# Reshaping a minibinder for an Acetobacter type VI secretion-associated protein

The surface covered by this 67-residue minibinder spans several helices and loops of its target, a type VI secretion-associated protein from Acetobacter, and mixes nonpolar and charged side chains. The binder met it with two helices and the long loop between them. All structures and binding effects described here were computed rather than measured.

Target sequence: MAGMTGQFGFYGKLPVRGDFVRRGLSEGVVSGWHEWICRNFAYARTAVASEWEKGWLVAPVWRFSLPSGQLTDMAVSGLVMPSVDKVGRYFPFLVCVEGEAVIPQNDMVWDEVELFCREALMYDQDPEVLLARIQTLVPSAGEIPSDGMWFTEGNDSIPAQTLVCPGLPEQEAFVKLFWA

Starting binder: RRRRRRLYPIRFLGVVLRAAEARVAAGDDEPPDDEDGGVSSSSTEARVPFLRAFLRELEEREARRRR

Each trial edited the working design, the best binder up to that point. Target residues are labelled as such; all others belong to the binder.

## Trial 1

Given p.Pro9Asn + p.Pro32Thr + p.Pro49Ala, the binder was predicted to bind about as well as before. In helix 1, Asn9 rested against target Val58 as proline had. In the loop, Thr32 turned a glancing contact with target Arg89 into a hydrogen bond through its own backbone. Position 49, in helix 2, stayed off the interface. The edits were not kept.

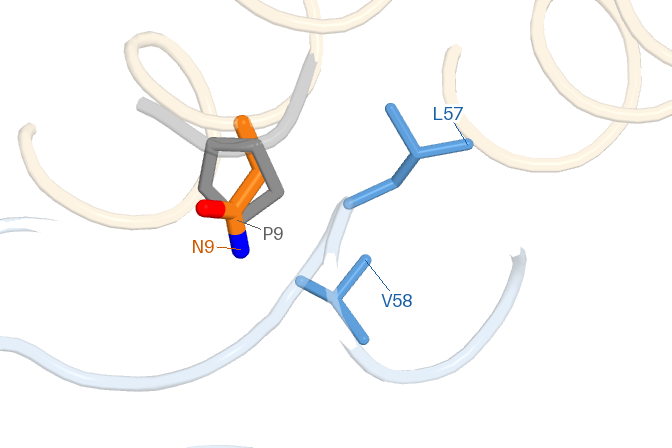
The p.Pro9Asn site with target Leu57 and Val58, showing the old side chain in gray, the new in orange and target residues in blue. Here and below, any dashes link polar atoms that lie close in one sampled model; the text counts only contacts that most of the models share.

## Trial 2

The predicted effect of p.Arg5Gln + p.Phe12Ser + p.Ala19Leu + p.Asp36Asn on binding was severely detrimental. No reliable pose emerged, so only the old contacts offered clues. Arg5 had paired with target Glu114 and Glu153, while Phe12, in helix 1, had occupied a largely hydrophobic pocket including target Trp56, Leu57, Val84 and Leu121. Small, polar serine probably could not fill it.

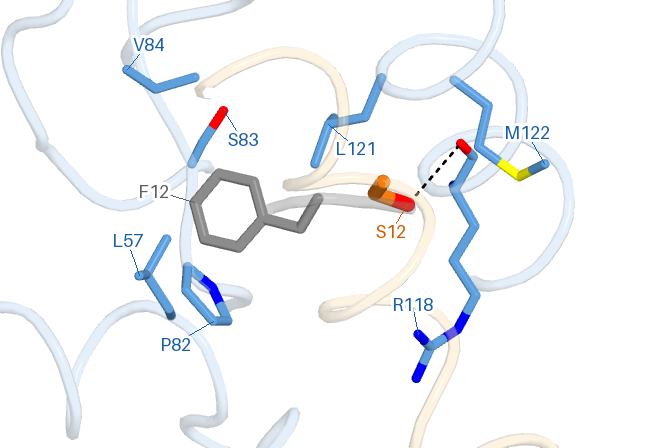
The p.Phe12Ser site with target Leu57, Val84 and Leu121.

## Trial 3

Introducing p.Leu13Met + p.Asp36Ala + p.Arg47Tyr + p.Phe54Ile yielded a binder expected to grip far less firmly. It could not be placed with confidence. In helix 2, tyrosine removed the charge that had paired Arg47 with target Glu53, and isoleucine replaced a ring lying across target Lys54, Leu57 and Val58. Either change may have mattered.

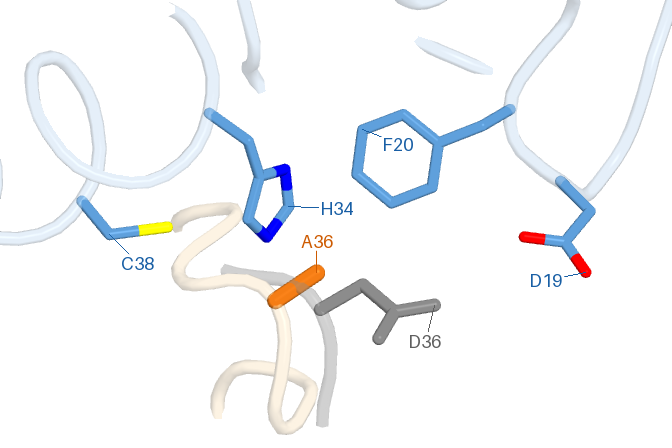
The p.Asp36Ala site with target Phe20 and His34.

## Trial 4

Variant p.Val15Leu + p.Arg47Glu + p.Glu57Asp was modelled as a badly compromised binder. Leu15 still touched target Pro15 and also reached target Leu121, but helix 2 lost two salt bridges. Reversing the charge at position 47 broke the link to target Glu53, and the shorter Asp57 no longer held target Lys54. These losses plausibly outweighed the extra packing.

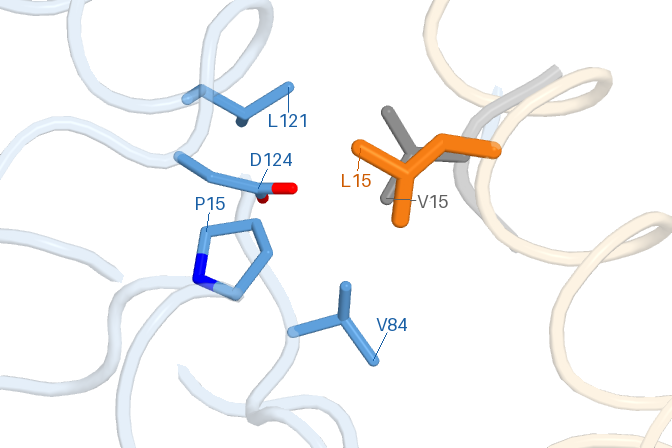
The p.Val15Leu site with target Pro15 and Leu121.

## Trial 5

What p.Arg11Met + p.Phe12His + p.Phe54Arg did to predicted binding was reduce it sharply. Met11 added contact with target Arg118. His12 hydrogen-bonded to the backbone of target Leu57 but lost target Val84, Tyr90 and Leu121, while Arg54 only grazed the patch phenylalanine had covered. Polar side chains seemed poor substitutes for these two nonpolar rings.

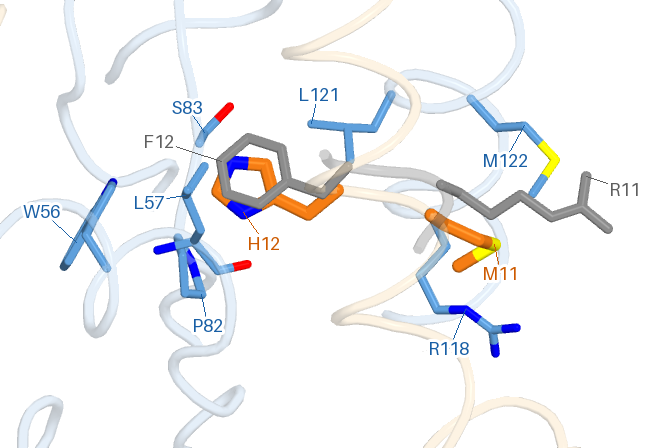
The p.Phe12His and p.Arg11Met sites with target Leu57, Arg118 and Met122.

## Trial 6

With p.Asp29Asn + p.Gly37Ser + p.Ser42Gly, the binder was expected to bind much as before. Within the loop, Ser37 gained a hydrogen bond to target Lys13, while positions 29 and 42 made no lasting contact before or after. A new hydrogen bond often gains little because it replaces bonds to water. The starting binder remained the working design.

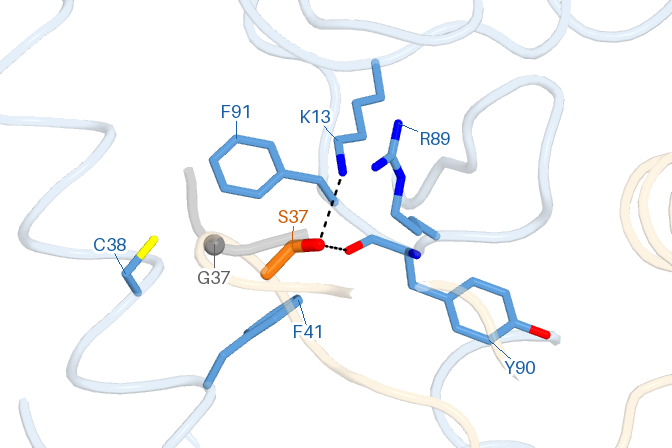
The p.Gly37Ser site with target Lys13, Phe41 and Phe91.

## Trial 7

The computed effect of p.Tyr8Phe + p.Pro9Glu + p.Arg23Trp + p.Arg65Asn on binding was roughly neutral. Lacking a hydroxyl, Phe8 lost the hydrogen bond to target Pro82's backbone, and Asn65 gave up a salt bridge to target Asp156. Glu9 still met target Val58, while Trp23 packed against target Val87 and hydrogen-bonded to its backbone. Gains and losses may have cancelled, and nothing was carried forward.

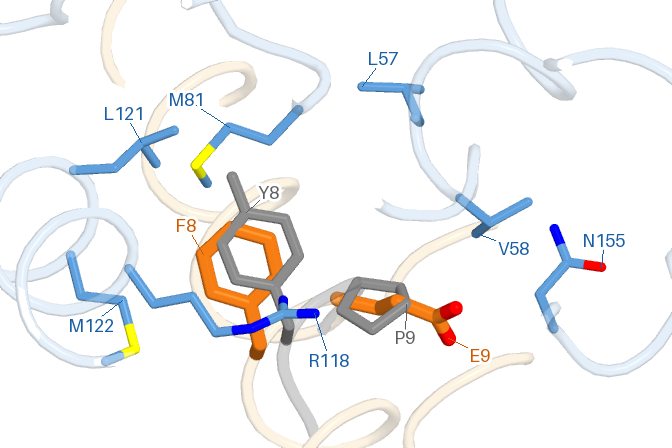
The p.Tyr8Phe and p.Pro9Glu sites with target Val58, Arg118 and Leu121.

## Trial 8

Introducing p.Arg1Asn + p.Tyr8Asn + p.Pro9Asn yielded a binder predicted to grip more firmly. The edited residues' contacts did not explain this: Asn1 lost a salt bridge to target Glu112, Asn8 retained only target Arg118, and Asn9 stayed on target Val58. Elsewhere, Arg5 gained hydrogen bonds to the backbone of target Glu153 and Gly154, which may have helped. All three edits entered the working design.

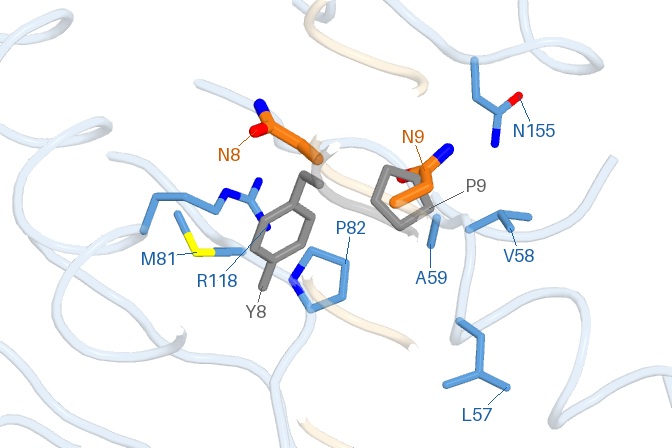
The p.Tyr8Asn and p.Pro9Asn sites with target Val58, Pro82 and Arg118.

## Trial 9

Variant p.Phe12Trp + p.Leu13Phe + p.Glu57Gln + p.Arg65Gln behaved in prediction as a much poorer binder. It had no dependable pose. Enlarging two neighbouring side chains may have crowded target Leu57, which both had touched. The neutral glutamines also removed the charges that had paired with target Lys54 and Asp156.

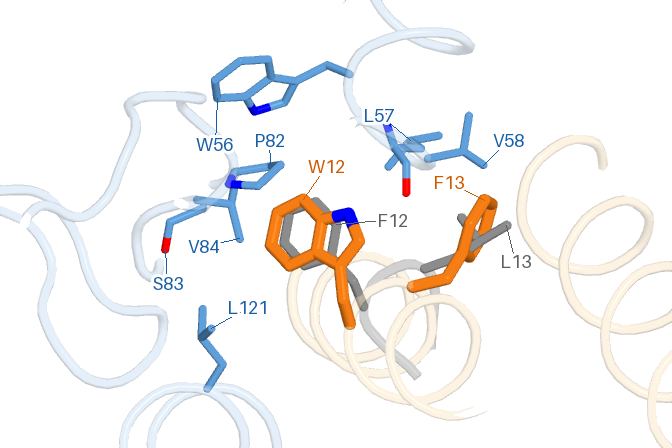
The p.Phe12Trp and p.Leu13Phe sites with target Trp56, Leu57 and Val84.

## Trial 10

What p.Asn8Asp + p.Asp33Pro + p.Phe54Ala + p.Arg65Lys did to modelled binding was reduce it. Asp8 formed a salt bridge with target Arg118 but sat near the like-charged target Glu114. Alanine gave up all of Phe54's packing, and Lys65, although still positive, did not hold target Asp156. Position 33 remained marginal.

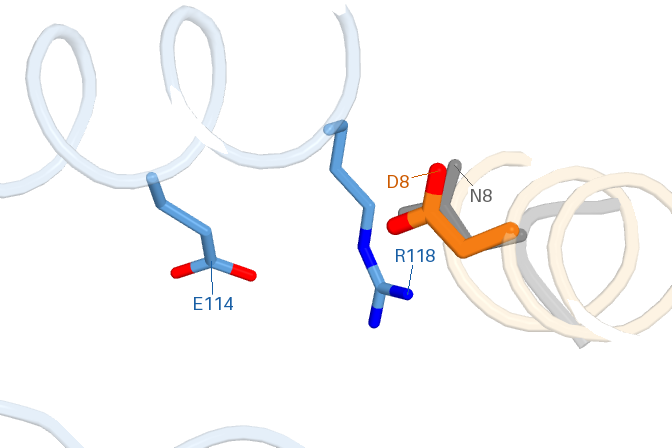
The p.Asn8Asp site with target Glu114 and Arg118.

## Trial 11

Given p.Leu13Thr + p.Gly14Ala + p.Asp36Phe + p.Ser40Phe, the binder was predicted to bind better. Asp36 had sat near another negative charge, target Asp19. In a shifted pose, Phe36 instead lay against target Cys38 and Phe41, and Phe40 met target Glu53 and Tyr90. Thr13 only brushed target Leu57, and Ala14 stayed off the interface. Relieved repulsion and added loop packing probably contributed, though no edit was tested alone. All four were kept.

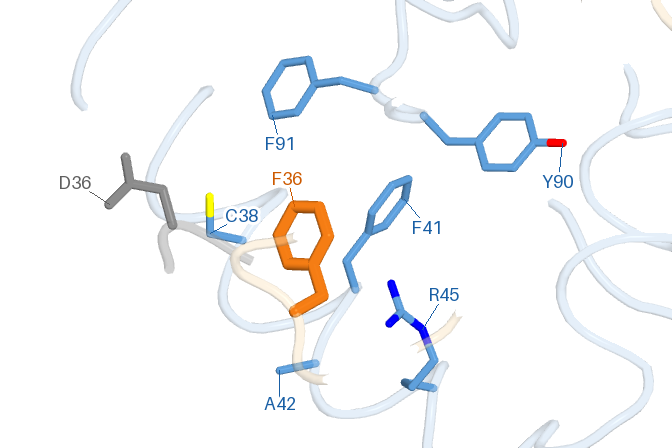
The p.Asp36Phe site with target Cys38 and Phe41, the old binder overlaid on the new pose.

## Trial 12

The predicted effect of p.Asn1Arg + p.Ala20Met + p.Gly37Ser on binding was about neutral. Arg1 found no stable partner. From previously idle positions, Met20 reached target Val87 and Gly88, and Ser37 hydrogen-bonded to target Lys13 and the backbone of target Tyr90. Packing lost by Pro32 and Val39 perhaps offset these gains. The working design stood.

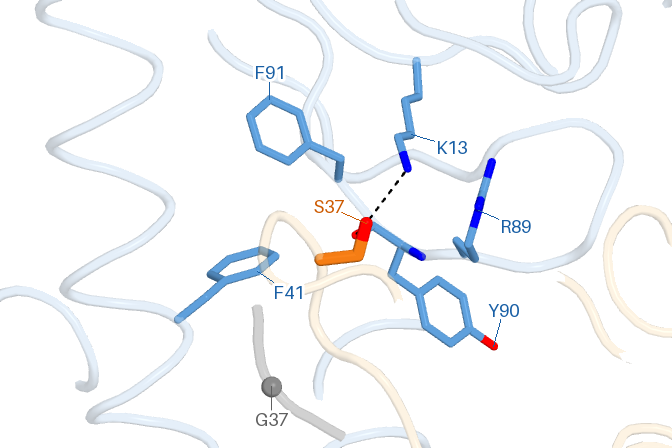
The p.Gly37Ser site with target Lys13, Arg89 and Tyr90, the old binder overlaid on the new pose.

## Trial 13

Introducing p.Val39Ser + p.Glu45Arg + p.Pro49Ala yielded a binder computed to grip more firmly. Ser39 traded valine's packing against target Arg45 and Trp52 for a hydrogen bond to target Glu53. Phe40 now lay against target Arg45 and Ala49, and Arg47 bonded to target Gly88's backbone, suggesting a better-seated loop. The binder's own Arg45 and Ala49 made no lasting contact but could have acted indirectly. All three edits were carried forward.

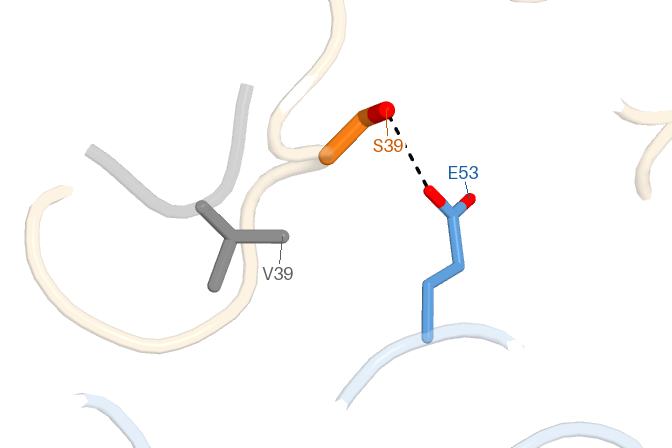
The p.Val39Ser site with target Glu53, the old binder overlaid on the new pose.

## Trial 14

Variant p.Asn8Glu + p.Phe12Trp + p.Phe50Gln was modelled as a compromised binder. Glu8 gained a salt bridge to target Arg118, and Trp12 touched the same pocket residues as phenylalanine. However, Gln50 lost the ring's packing against target Glu53 and Lys54, and Ser39's hydrogen bond disappeared. Loosening around target Glu53 was one possible cause.

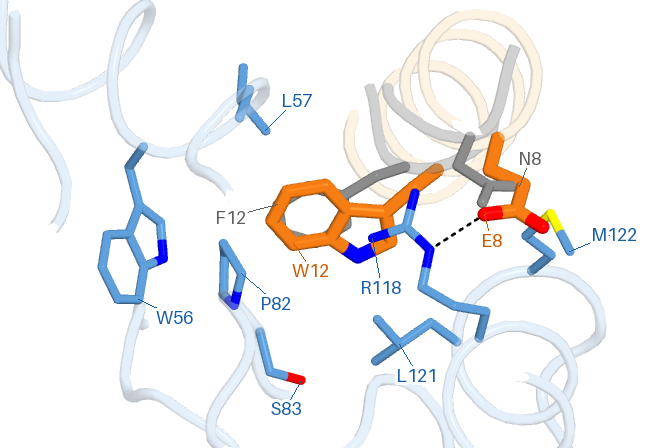
The p.Phe12Trp and p.Asn8Glu sites with target Trp56, Arg118 and Leu121.

## Trial 15

What p.Arg23Trp + p.Phe40Val + p.Phe50Asp + p.Leu51Ala did to expected binding was weaken it. Trp23 touched target Val87 as arginine had. The smaller Val40 kept target Arg45 but lost target Ala49, and neither Asp50 nor Ala51 held the target. Aspartate probably suited position 50 poorly, being short and sharing the charge of target Glu53.

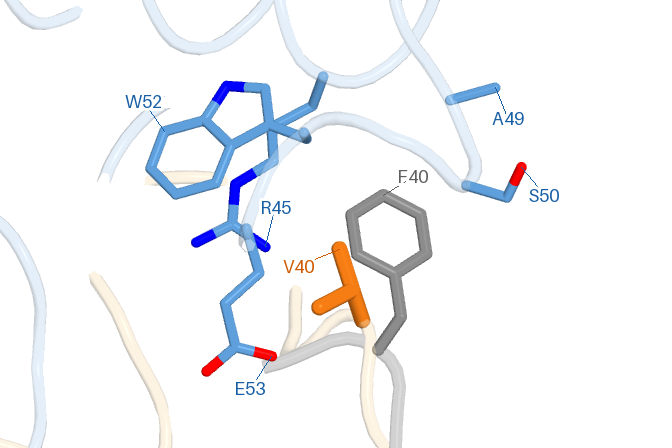
The p.Phe40Val site with target Arg45 and Ala49.

## Trial 16

With p.Arg5Asn + p.Arg6Met + p.Phe12Val + p.Ser39Met, the binder was predicted to bind worse. The pose shifted, and Val12 reached only target Val84 and Leu121, probably underfilling the pocket. Asn5 lost the salt bridge to target Glu53's more distant counterpart, target Glu153, and Met6 found no partner. Met39 swapped the hydrogen bond to target Glu53 for packing against target Arg45 and Trp52. The edits were dropped.

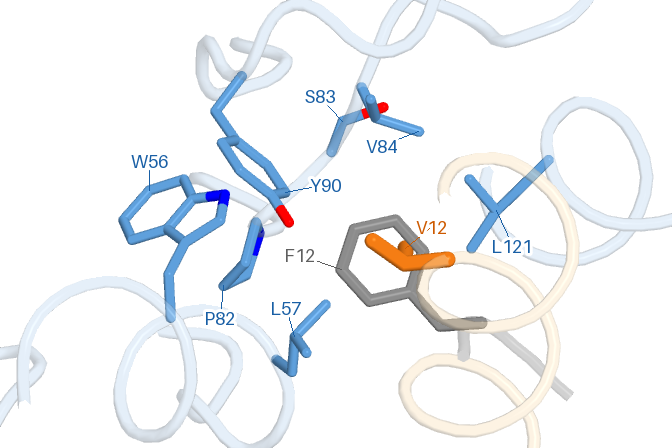
The p.Phe12Val site with target Leu57, Val84 and Leu121.

## The resulting design

The best design came from trial 13 and also carried the edits of trials 8 and 11. It was predicted to bind far better than the start, with a confidently modelled interface.

Final binder: NRRRRRLNNIRFTAVVLRAAEARVAAGDDEPPDDEFGGSFSSSTRARVAFLRAFLRELEEREARRRR

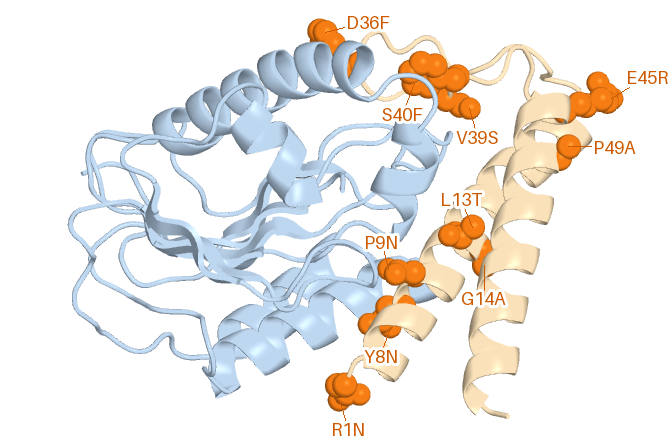
The whole final complex, with the target pale blue, the binder pale orange and side chains that differ from the start as orange spheres.

## What this target wants from a binder

Because edits always came in groups, preferences at single positions are inferences.

On helix 1, the predictions favored Phe12 in the pocket around target Leu57, Val84 and Leu121, supported by nonpolar Val15 and Val16. Every variant replacing it, whether with a smaller, larger or more polar residue, fared worse. Asparagine sufficed at positions 8 and 9, and positive Arg5 complemented target Glu153.

In the loop, they favored aromatic rings at positions 36 and 40, against target Cys38 and Phe41 and target Arg45 and Ala49 respectively, with a small hydrogen-bond donor at 39 facing target Glu53. On helix 2, they favored positive Arg47 beside that same glutamate, and Phe50 and Phe54 along the target helix from Glu53 to Val58.

The predictions argued against shrinking the rings at 12, 40, 50 and 54, placing acidic residues at 47 or 50, and trading established packing for a new salt bridge at position 8.